Interviewer: The starting design is a 94-residue helical minibinder with this sequence: SEEIKKIMLKLYDDEELMEIITSVEDIADDLEDYGDPKLEKKAKRLLKEFYKIVVEIYKKSKSRKELKKALKKAAPEYAKKFDEAMKEWKKEHQ

Its target is a dinitrogenase iron-molybdenum cofactor biosynthesis domain-containing protein from an unclassified Psychromonas: MSYVIALTGGKLAPRFSKAEIFEFYNTQKRKIAVYKNPALDVSGCAGKRLLVNLLIERQCKTVIVRKIGENTLAKLLQASIQVQQGNTRHNIDQLLDDAILETNLLTDASQGVPKKCNGHTEHKGCKGHAG

Predicted starting complex, target first:
């Protein structure tokens, strides 16, 4: 059971899908894994799919984010991954404490950032218009 | 560049600035999600131009209030550029 933080420059990344790395922590707040964000090397929905799959394959309990797209949030929730919204000014210890206490869970896809440019077509291979 | 990255990290600590900047970044991401290589390349180019403008505004601003005012003006202008890029792409692919 692990808590995952989306990080850029050692801080909570402003946007989930564009984080530099993902750090995995156990319930004792010890780092147990670090992964480079696979979405950085693969553009668009395909990259976001790789990122979601990473989290599913590693069976994380909670991922900690600042902003997350509505479609990506939906996919995580459908996979029974909890999503905790954190604060970019908080350090890792504070982010983990808040996630363990479940102080700010995102529980519905509509709490994610909506896509503005998807009003006319759905993209092939990108069901739910990942954001 | 490492200079741009450092500046952006500082700006993201301010929630209002973060929301202004990420509102443009989110639009660029939406265009990239469309999956067309030409549209993706244009979105990345426009976003790079936006970052240059953000850095220029950061360096020229003498106060946080001036910085926020300038970014509030620049962000919608760049959002419009992404909109225009999508419209042009759609005309070419009718």
């Amino acid at each position: 059971m692990s808590y995952v933080i989306a990080l850029t420059g050692g801080k909570l990344a402003p946007r989930f899908s564009k984080a530099e790395i993902f750090e995995f922590y156990n319930t004792q707040k010890r780092k147990i894994a670090v992964y480079k964000n696979p979405a950085l090397d693969v553009s668009g929905c395909a990259g976001k799919r790789l990122l979601v799959n990473l989290l599913i394959e590693r069976q994380c309990k909670t991922v900690i984010v600042r902003k997350i797209g509505e479609n990506t949030l939906a996919k995580l929730l459908q996979a029974s991954i909890q999503v905790q919204q954190g604060n970019t000014r908080h350090n890792i210890d504070q982010l983990l404490d808040d996630a363990i206490l479940e102080t700010n869970l995102l529980t519905d896809a509509s709490q994610g950032v909506p896509k503005k440019c998807n009003g006319h077509t759905e993209h092939k291979g990108c069901k739910g218009h990942a954001g | 560049s490492e200079e741009i990255k450092k500046i952006m990290l500082k700006l993201y600590d301010d929630e209002e600035l973060m929301e202004i900047i990420t509102s443009v970044e989110d639009i660029a991401d939406d265009l990239e999600d469309y999956g067309d290589p030409k549209l993706e390349k244009k979105a990345k180019r426009l976003l790079k131009e936006f970052y240059k403008i953000v850095v220029e505004i950061y360096k020229k601003s003498k106060s946080r209030k001036e910085l926020k005012k300038a970014l509030k003006k620049a962000a919608p202008e760049y959002a419009k550029k992404f909109d225009e890029a999508m419209k042009e792409w759609k005309k070419e692919h009718q």

How does the binder sit?

Designer: All the structures and binding changes here are computational predictions, not observations. The binder's second helix lays acidic side chains along a basic surface. Its Glu15, Glu19, Glu25 and Asp26 form salt bridges among target Arg66, Lys67 and Arg15, while its Asp29, Glu32 and Asp33 pair among target Lys18, Lys48 and Lys115. The first helix rests on target Thr8 and Pro14, and the third reaches target Ser43.

Interviewer: What does the first step, K90M, do?

Designer: Computed binding hardly changes, so the start remains the running best. Binder Lys90, in the fourth helix, has no stable partner, and methionine only grazes target His120.

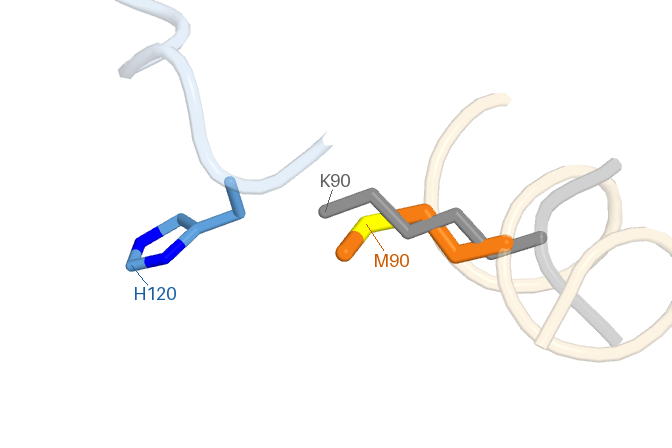
K90M is shown near target His120, with the old side chain gray, the new one orange and target residues blue. These views use one predicted model apiece and draw its polar contacts as dashes; the text counts only contacts that most of the models share.

Interviewer: And D33E, in the second helix?

Designer: The modelled interaction gets much weaker. Binder Asp33 nestles against target Gly44 and Cys45 and hydrogen-bonds to the Cys45 backbone. Glutamate keeps the salt bridges to target Lys48 and Lys115 but loses both Cys45 contacts. With charge unchanged, the extra methylene probably spoils a close fit.

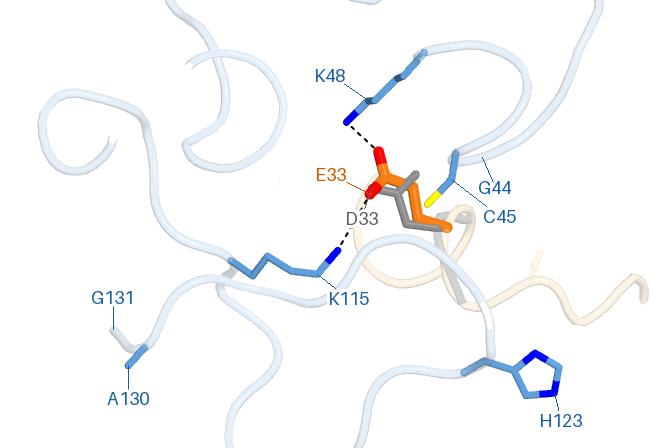
D33E is shown with target Gly44, Cys45, Lys48 and Lys115.

Interviewer: What about D26F?

Designer: It is predicted to bind better and becomes the running best. Binder Asp26, midway along the second helix, has a salt bridge to target Lys67. Phenylalanine instead lies against target Arg15, Lys67, Ile68 and Val113. Arginine and lysine have long hydrocarbon stems, so even this charged patch offers nonpolar surface, which plausibly repays the lost bridge here. Elsewhere, binder Glu19 loses its bridge to target Arg66.

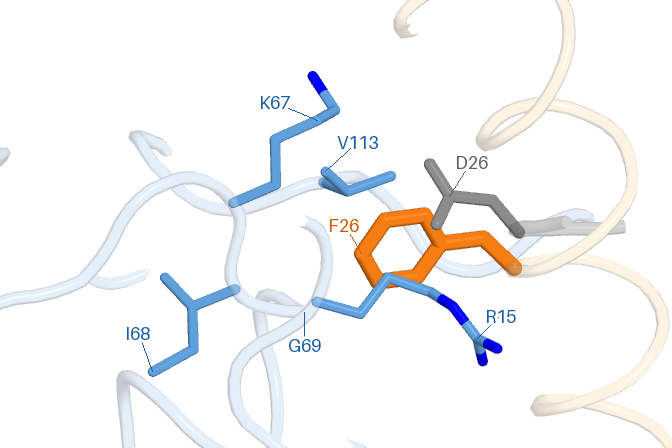
D26F is shown with target Arg15, Lys67, Ile68 and Val113.

Interviewer: With Phe26 carried forward, how does K87M fare?

Designer: It scores level with the running best and is not kept. Binder Lys87, in the fourth helix, makes no lasting contact, and methionine merely brushes target Gly119, probably burying too little surface to matter.

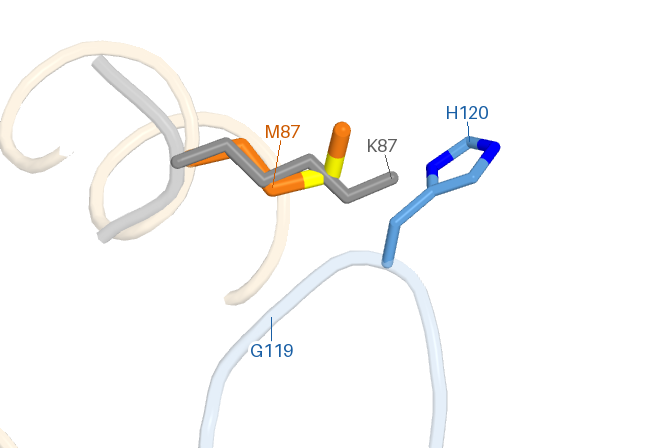
K87M is shown near target Gly119 and His120.

Interviewer: What happens with M18D, E25Q and M86Q together?

Designer: Computed binding goes down sharply, and the binder sits differently. Its Met18 lies against target Arg66 and Lys67, whereas Asp18 pairs with target Lys115. Binder Gln25 offers target Arg15 a hydrogen bond in place of glutamate's salt bridge and packing. Binder position 86 has no stable contact either way. The two second-helix mutations are the likelier causes, but this step cannot separate them.

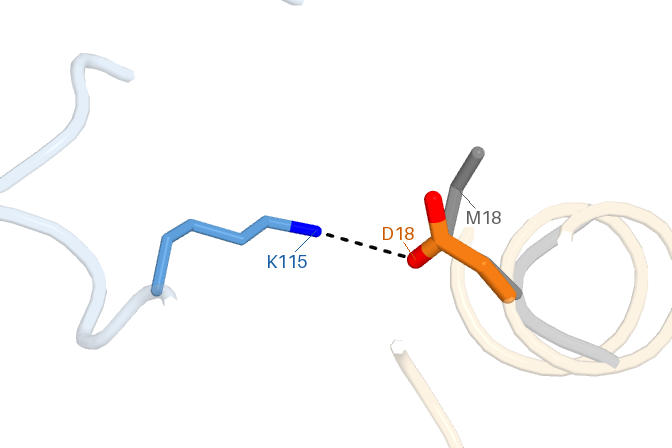
M18D is shown with target Lys115, with the old binder laid onto the new pose.

Interviewer: And T22Y?

Designer: It scores far below the running best. Binder Thr22, in the second helix, touches target Lys67, while tyrosine also reaches target Arg15 and Val113. These added contacts do not explain the drop. Binder Phe26 already uses the same three residues, so crowding is one possibility.

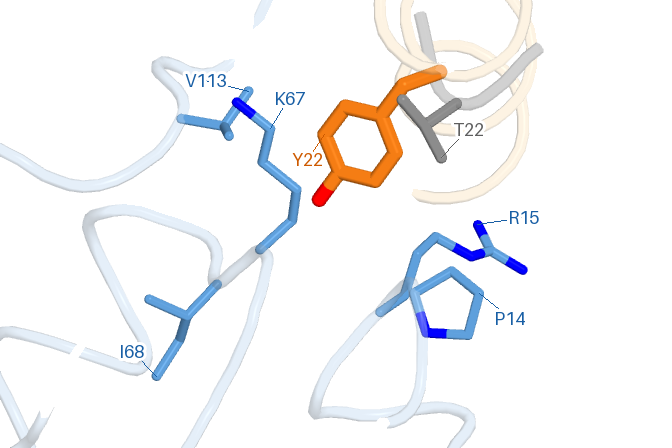
T22Y is shown with target Pro14, Arg15, Lys67, Ile68 and Val113.

Interviewer: The next step combines M18S, G35E and E40I. What is the result?

Designer: The modelled interface improves, and all three enter the running best. Binder Ser18 replaces methionine's packing with a hydrogen bond to target Arg66. In the loop after the second helix, binder Gly35 has no regular partner, but glutamate rests against target Cys45 and hydrogen-bonds to the backbone of target Cys45 and Ala46. Those residues begin a helix, where free backbone NH groups generally welcome a carboxylate. In the third helix, binder Ile40 still touches target Ser43 but gives up glutamate's hydrogen bond. Glu35 is an appealing explanation, though no mutation can be credited alone.

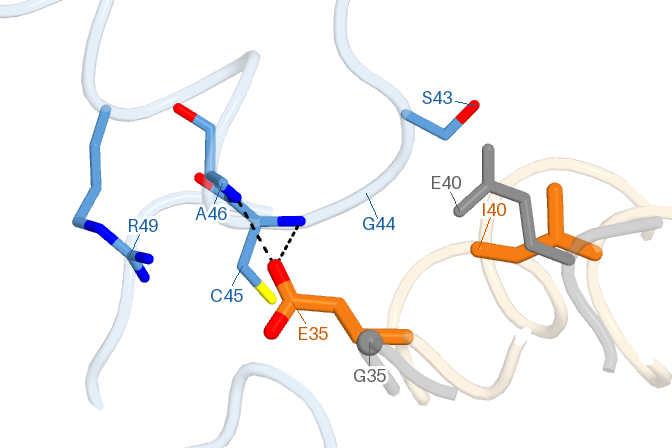
G35E and E40I are shown with target Ser43, Gly44, Cys45, Ala46 and Arg49.

Interviewer: How about I27Q, K48N and E92D?

Designer: Computed binding stays about the same, and none is kept. In the second helix, binder Ile27 skims target Cys117, while glutamine leans on target Lys116. Binder positions 48 and 92, in the third and fourth helices, have no steady partner before or after.

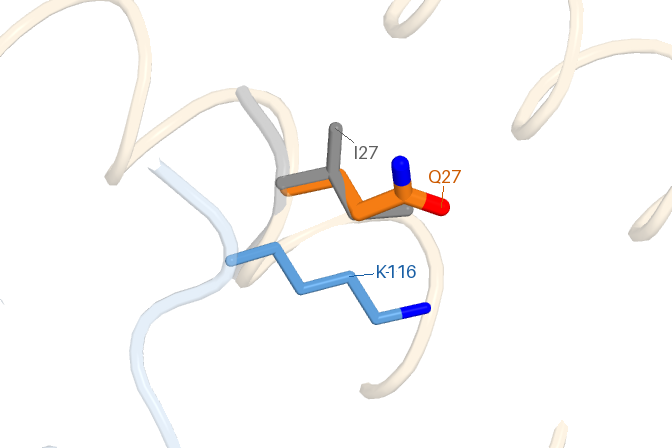
I27Q is shown beside target Lys116.

Interviewer: And I27Q alone?

Designer: It too scores about even, leaving the running best in place. Glutamine again meets target Lys116, apparently to little effect. This suggests that the other two mutations were not masking a gain.

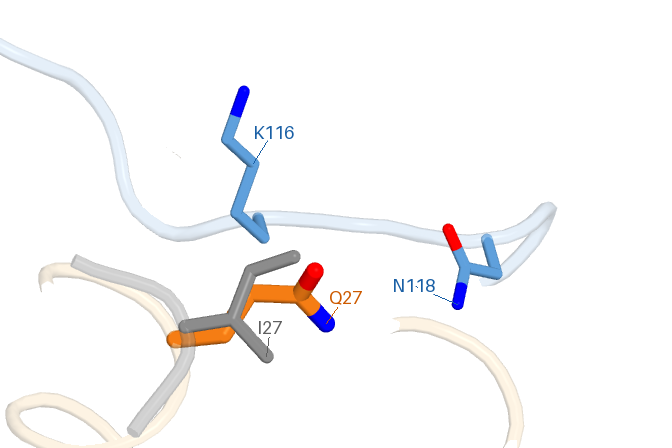
I27Q is shown with target Lys116 and Asn118.

Interviewer: What does E25I do?

Designer: The modelled interface deteriorates badly. Binder Glu25 both lies along target Arg15 and forms a salt bridge with it, and isoleucine keeps only the packing. Binder Asp29 picks up a bridge to that arginine without rescuing the design. The charge at binder position 25 therefore seems important, which also fits the step containing E25Q.

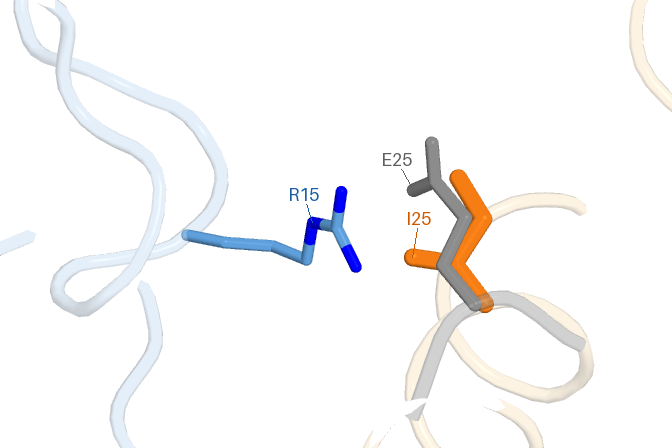
E25I is shown beside target Arg15.

Interviewer: And E15P?

Designer: The modelled interaction is essentially unchanged, so binder Glu15 stays. Its salt bridge to target Arg66 shrinks to a faint touch with proline, suggesting that this bridge is dispensable. The position is near the start of the second helix, where proline is usually easiest to accommodate.

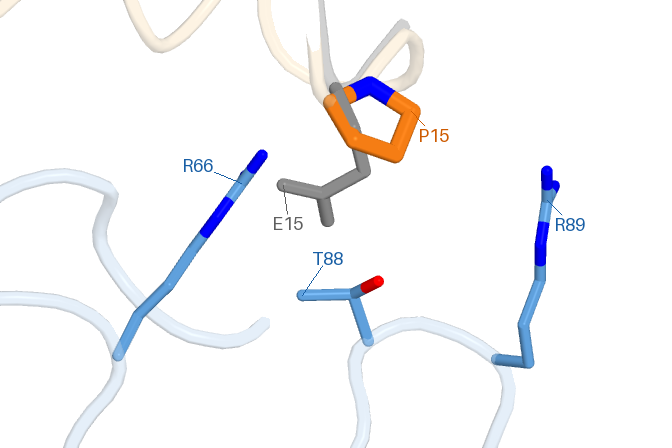
E15P is shown with target Arg66, Thr88 and Arg89.

Interviewer: What comes of E15K, F26L and E32D?

Designer: The variant is predicted to bind far worse, and it has no reliable placement from which to read new contacts. In the running best, binder Glu15 pairs with target Arg66, binder Phe26 covers the patch around target Ile68, and binder Glu32 grazes target Lys18, Ser43 and Gly44. Lysine could repel the arginine, and leucine could fill the patch less well, but neither idea is tested alone.

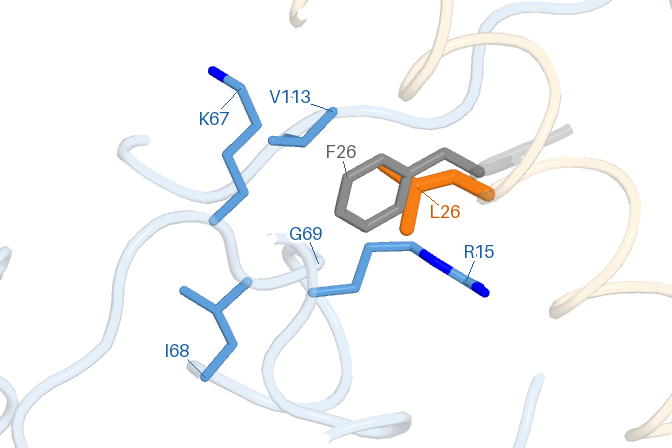
F26L is shown with target Arg15, Lys67, Ile68 and Val113.

Interviewer: How does E19I fare?

Designer: Computed binding drops steeply. Binder Glu19, in the second helix, lies against target Lys67 and pairs with its charge. Isoleucine holds no lasting contact, and the binder adopts another pose. That salt bridge may help set the helix's position.

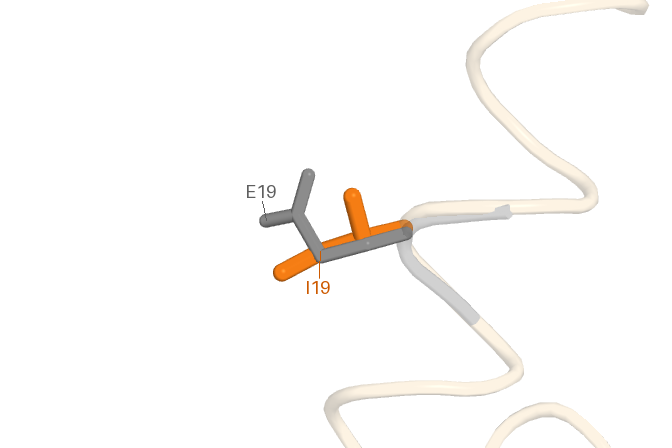
E19I is shown with the old binder laid onto the new pose and no target residue near enough to draw.

Interviewer: What about F26D, which restores the starting residue?

Designer: It scores about the same as the running best, which keeps Phe26. Aspartate gives up the ring's packing but bridges to both target Arg15 and Lys67 and touches target Lys116. In the starting design it bridges only to Lys67. The richer contacts may explain why it now matches phenylalanine, so a mutation's advantage can depend on the rest of the binder.

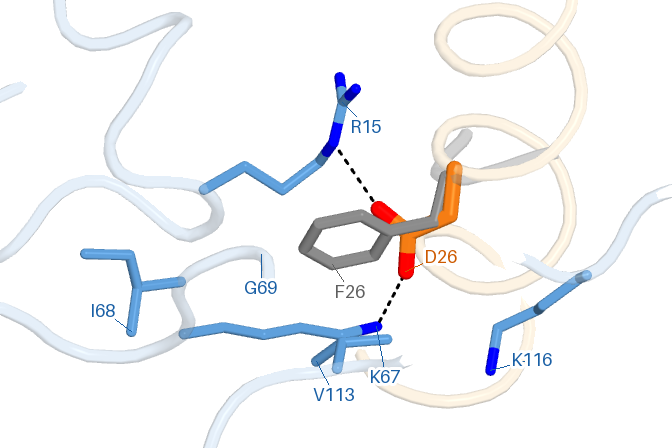
F26D is shown with target Arg15, Lys67, Ile68, Val113 and Lys116.

Interviewer: And K90M on this running best?

Designer: Computed binding again holds steady, and lysine stays. Binder Lys90 now hydrogen-bonds to target Thr121, while methionine just brushes target Gly119. That bond seems to contribute little.

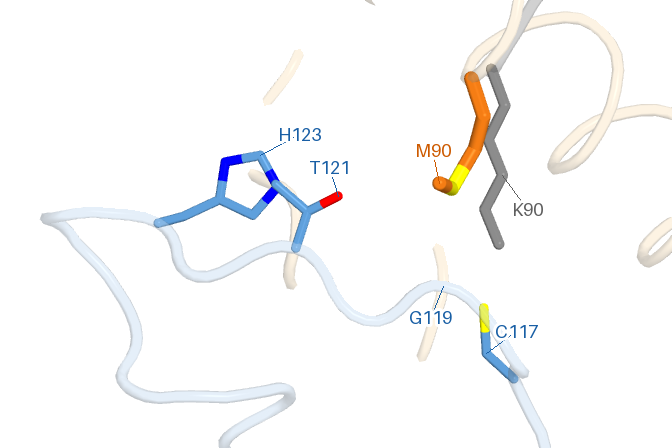
K90M is shown with target Cys117, Gly119, Thr121 and His123.

Interviewer: What do K5R, D33Q and I40L do together?

Designer: The modelled interaction gets far weaker, with a different pose. In the first helix, binder Arg5 lacks lysine's bridge to target Glu20, and binder Leu40 loses isoleucine's contact with target Ser43. Binder Gln33 abandons aspartate's bridges to target Lys48 and Lys115 and hydrogen-bonds to target Arg66 and Thr88 instead. Given D33E, losing the aspartate is a plausible cause, though the other mutations may contribute.

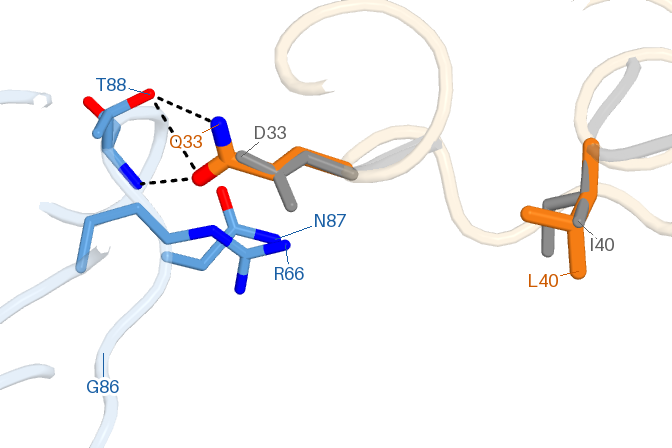
D33Q and I40L are shown with target Arg66, Gly86, Asn87 and Thr88, with the old binder laid onto the new pose.

Interviewer: And E15Q, E19L and E35K?

Designer: That design scores far below the running best, and its pose is too uncertain to interpret. It removes the binder's acids facing target Arg66 and Lys67, and puts a positive charge where binder Glu35 accepts hydrogen bonds from the target backbone. A poorer charge match is a reasonable inference, but each mutation's share is unknown.

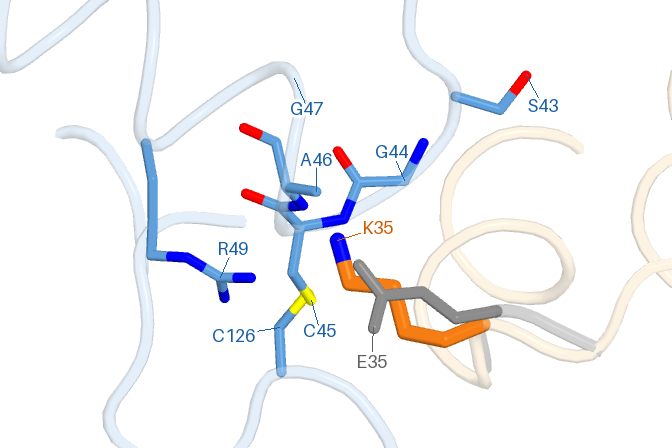
E35K is shown with target Cys45, Ala46, Arg49 and Cys126, with the variant laid onto the earlier design's pose.

Interviewer: What happens with D30F?

Designer: It is predicted to bind much worse. Binder Asp30, in the second helix, fits against target Lys115 and Cys117, bridges to that lysine and hydrogen-bonds to the backbone of target Lys116. Phenylalanine can make neither polar link and only skims target Thr88. The pose shifts, and binder Glu15 and Ser18 lose their bonds to target Arg66. This target loop appears to suit a small acid.

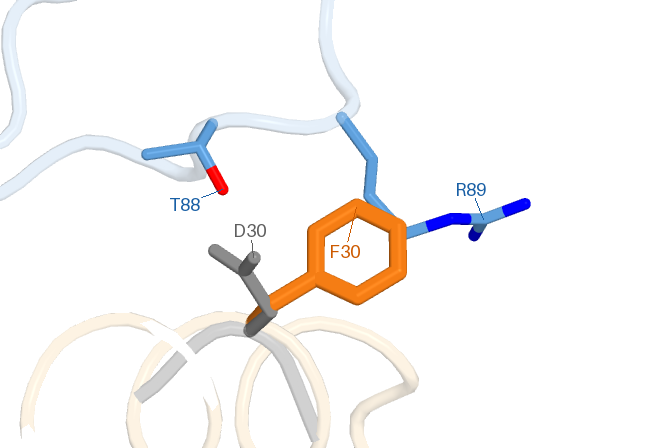
D30F is shown with target Thr88 and Arg89, with the old binder laid onto the new pose.

Interviewer: Which design is best overall?

Designer: The one carrying M18S, D26F, G35E and E40I. It is predicted to bind better than the start, with a confidently modelled interface. Its sequence is: SEEIKKIMLKLYDDEELSEIITSVEFIADDLEDYEDPKLIKKAKRLLKEFYKIVVEIYKKSKSRKELKKALKKAAPEYAKKFDEAMKEWKKEHQ

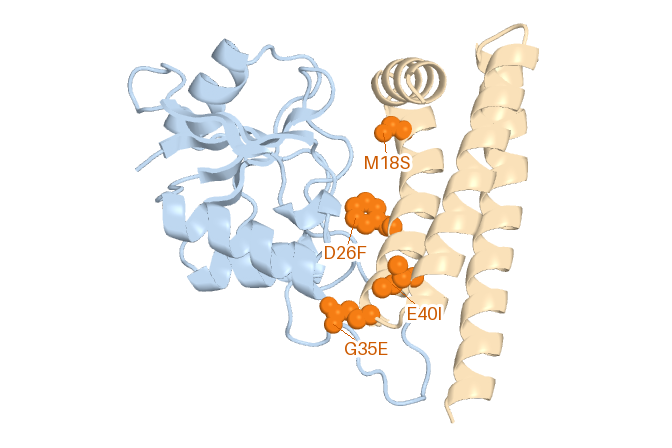
The whole final complex is shown with the target pale blue, the binder pale orange and the side chains changed by M18S, D26F, G35E and E40I as orange spheres.

Interviewer: So what does this target want from a binder?

Designer: The predictions favor a helix with precisely placed acids: binder Glu19 against target Lys67, binder Glu25 against target Arg15, binder Asp30 at the target's Lys115 loop, and binder Asp33 between target Lys48 and Lys115. Binder position 26 takes phenylalanine on the patch around target Ile68, although aspartate does about as well in the final design. Binder Ser18, Glu35 and Ile40 are favored as a group, supplying a small polar side chain, an acid for the target backbone and a nonpolar contact. Binder positions 15, 27, 87 and 90 tolerate the single mutations tried.

The predictions argue against hydrophobic replacements at binder positions 19, 25 and 30, a longer acid at 33, and a bulky ring at 22. Less certainly, they also disfavor lysine at binder positions 15 and 35, facing this already positive surface.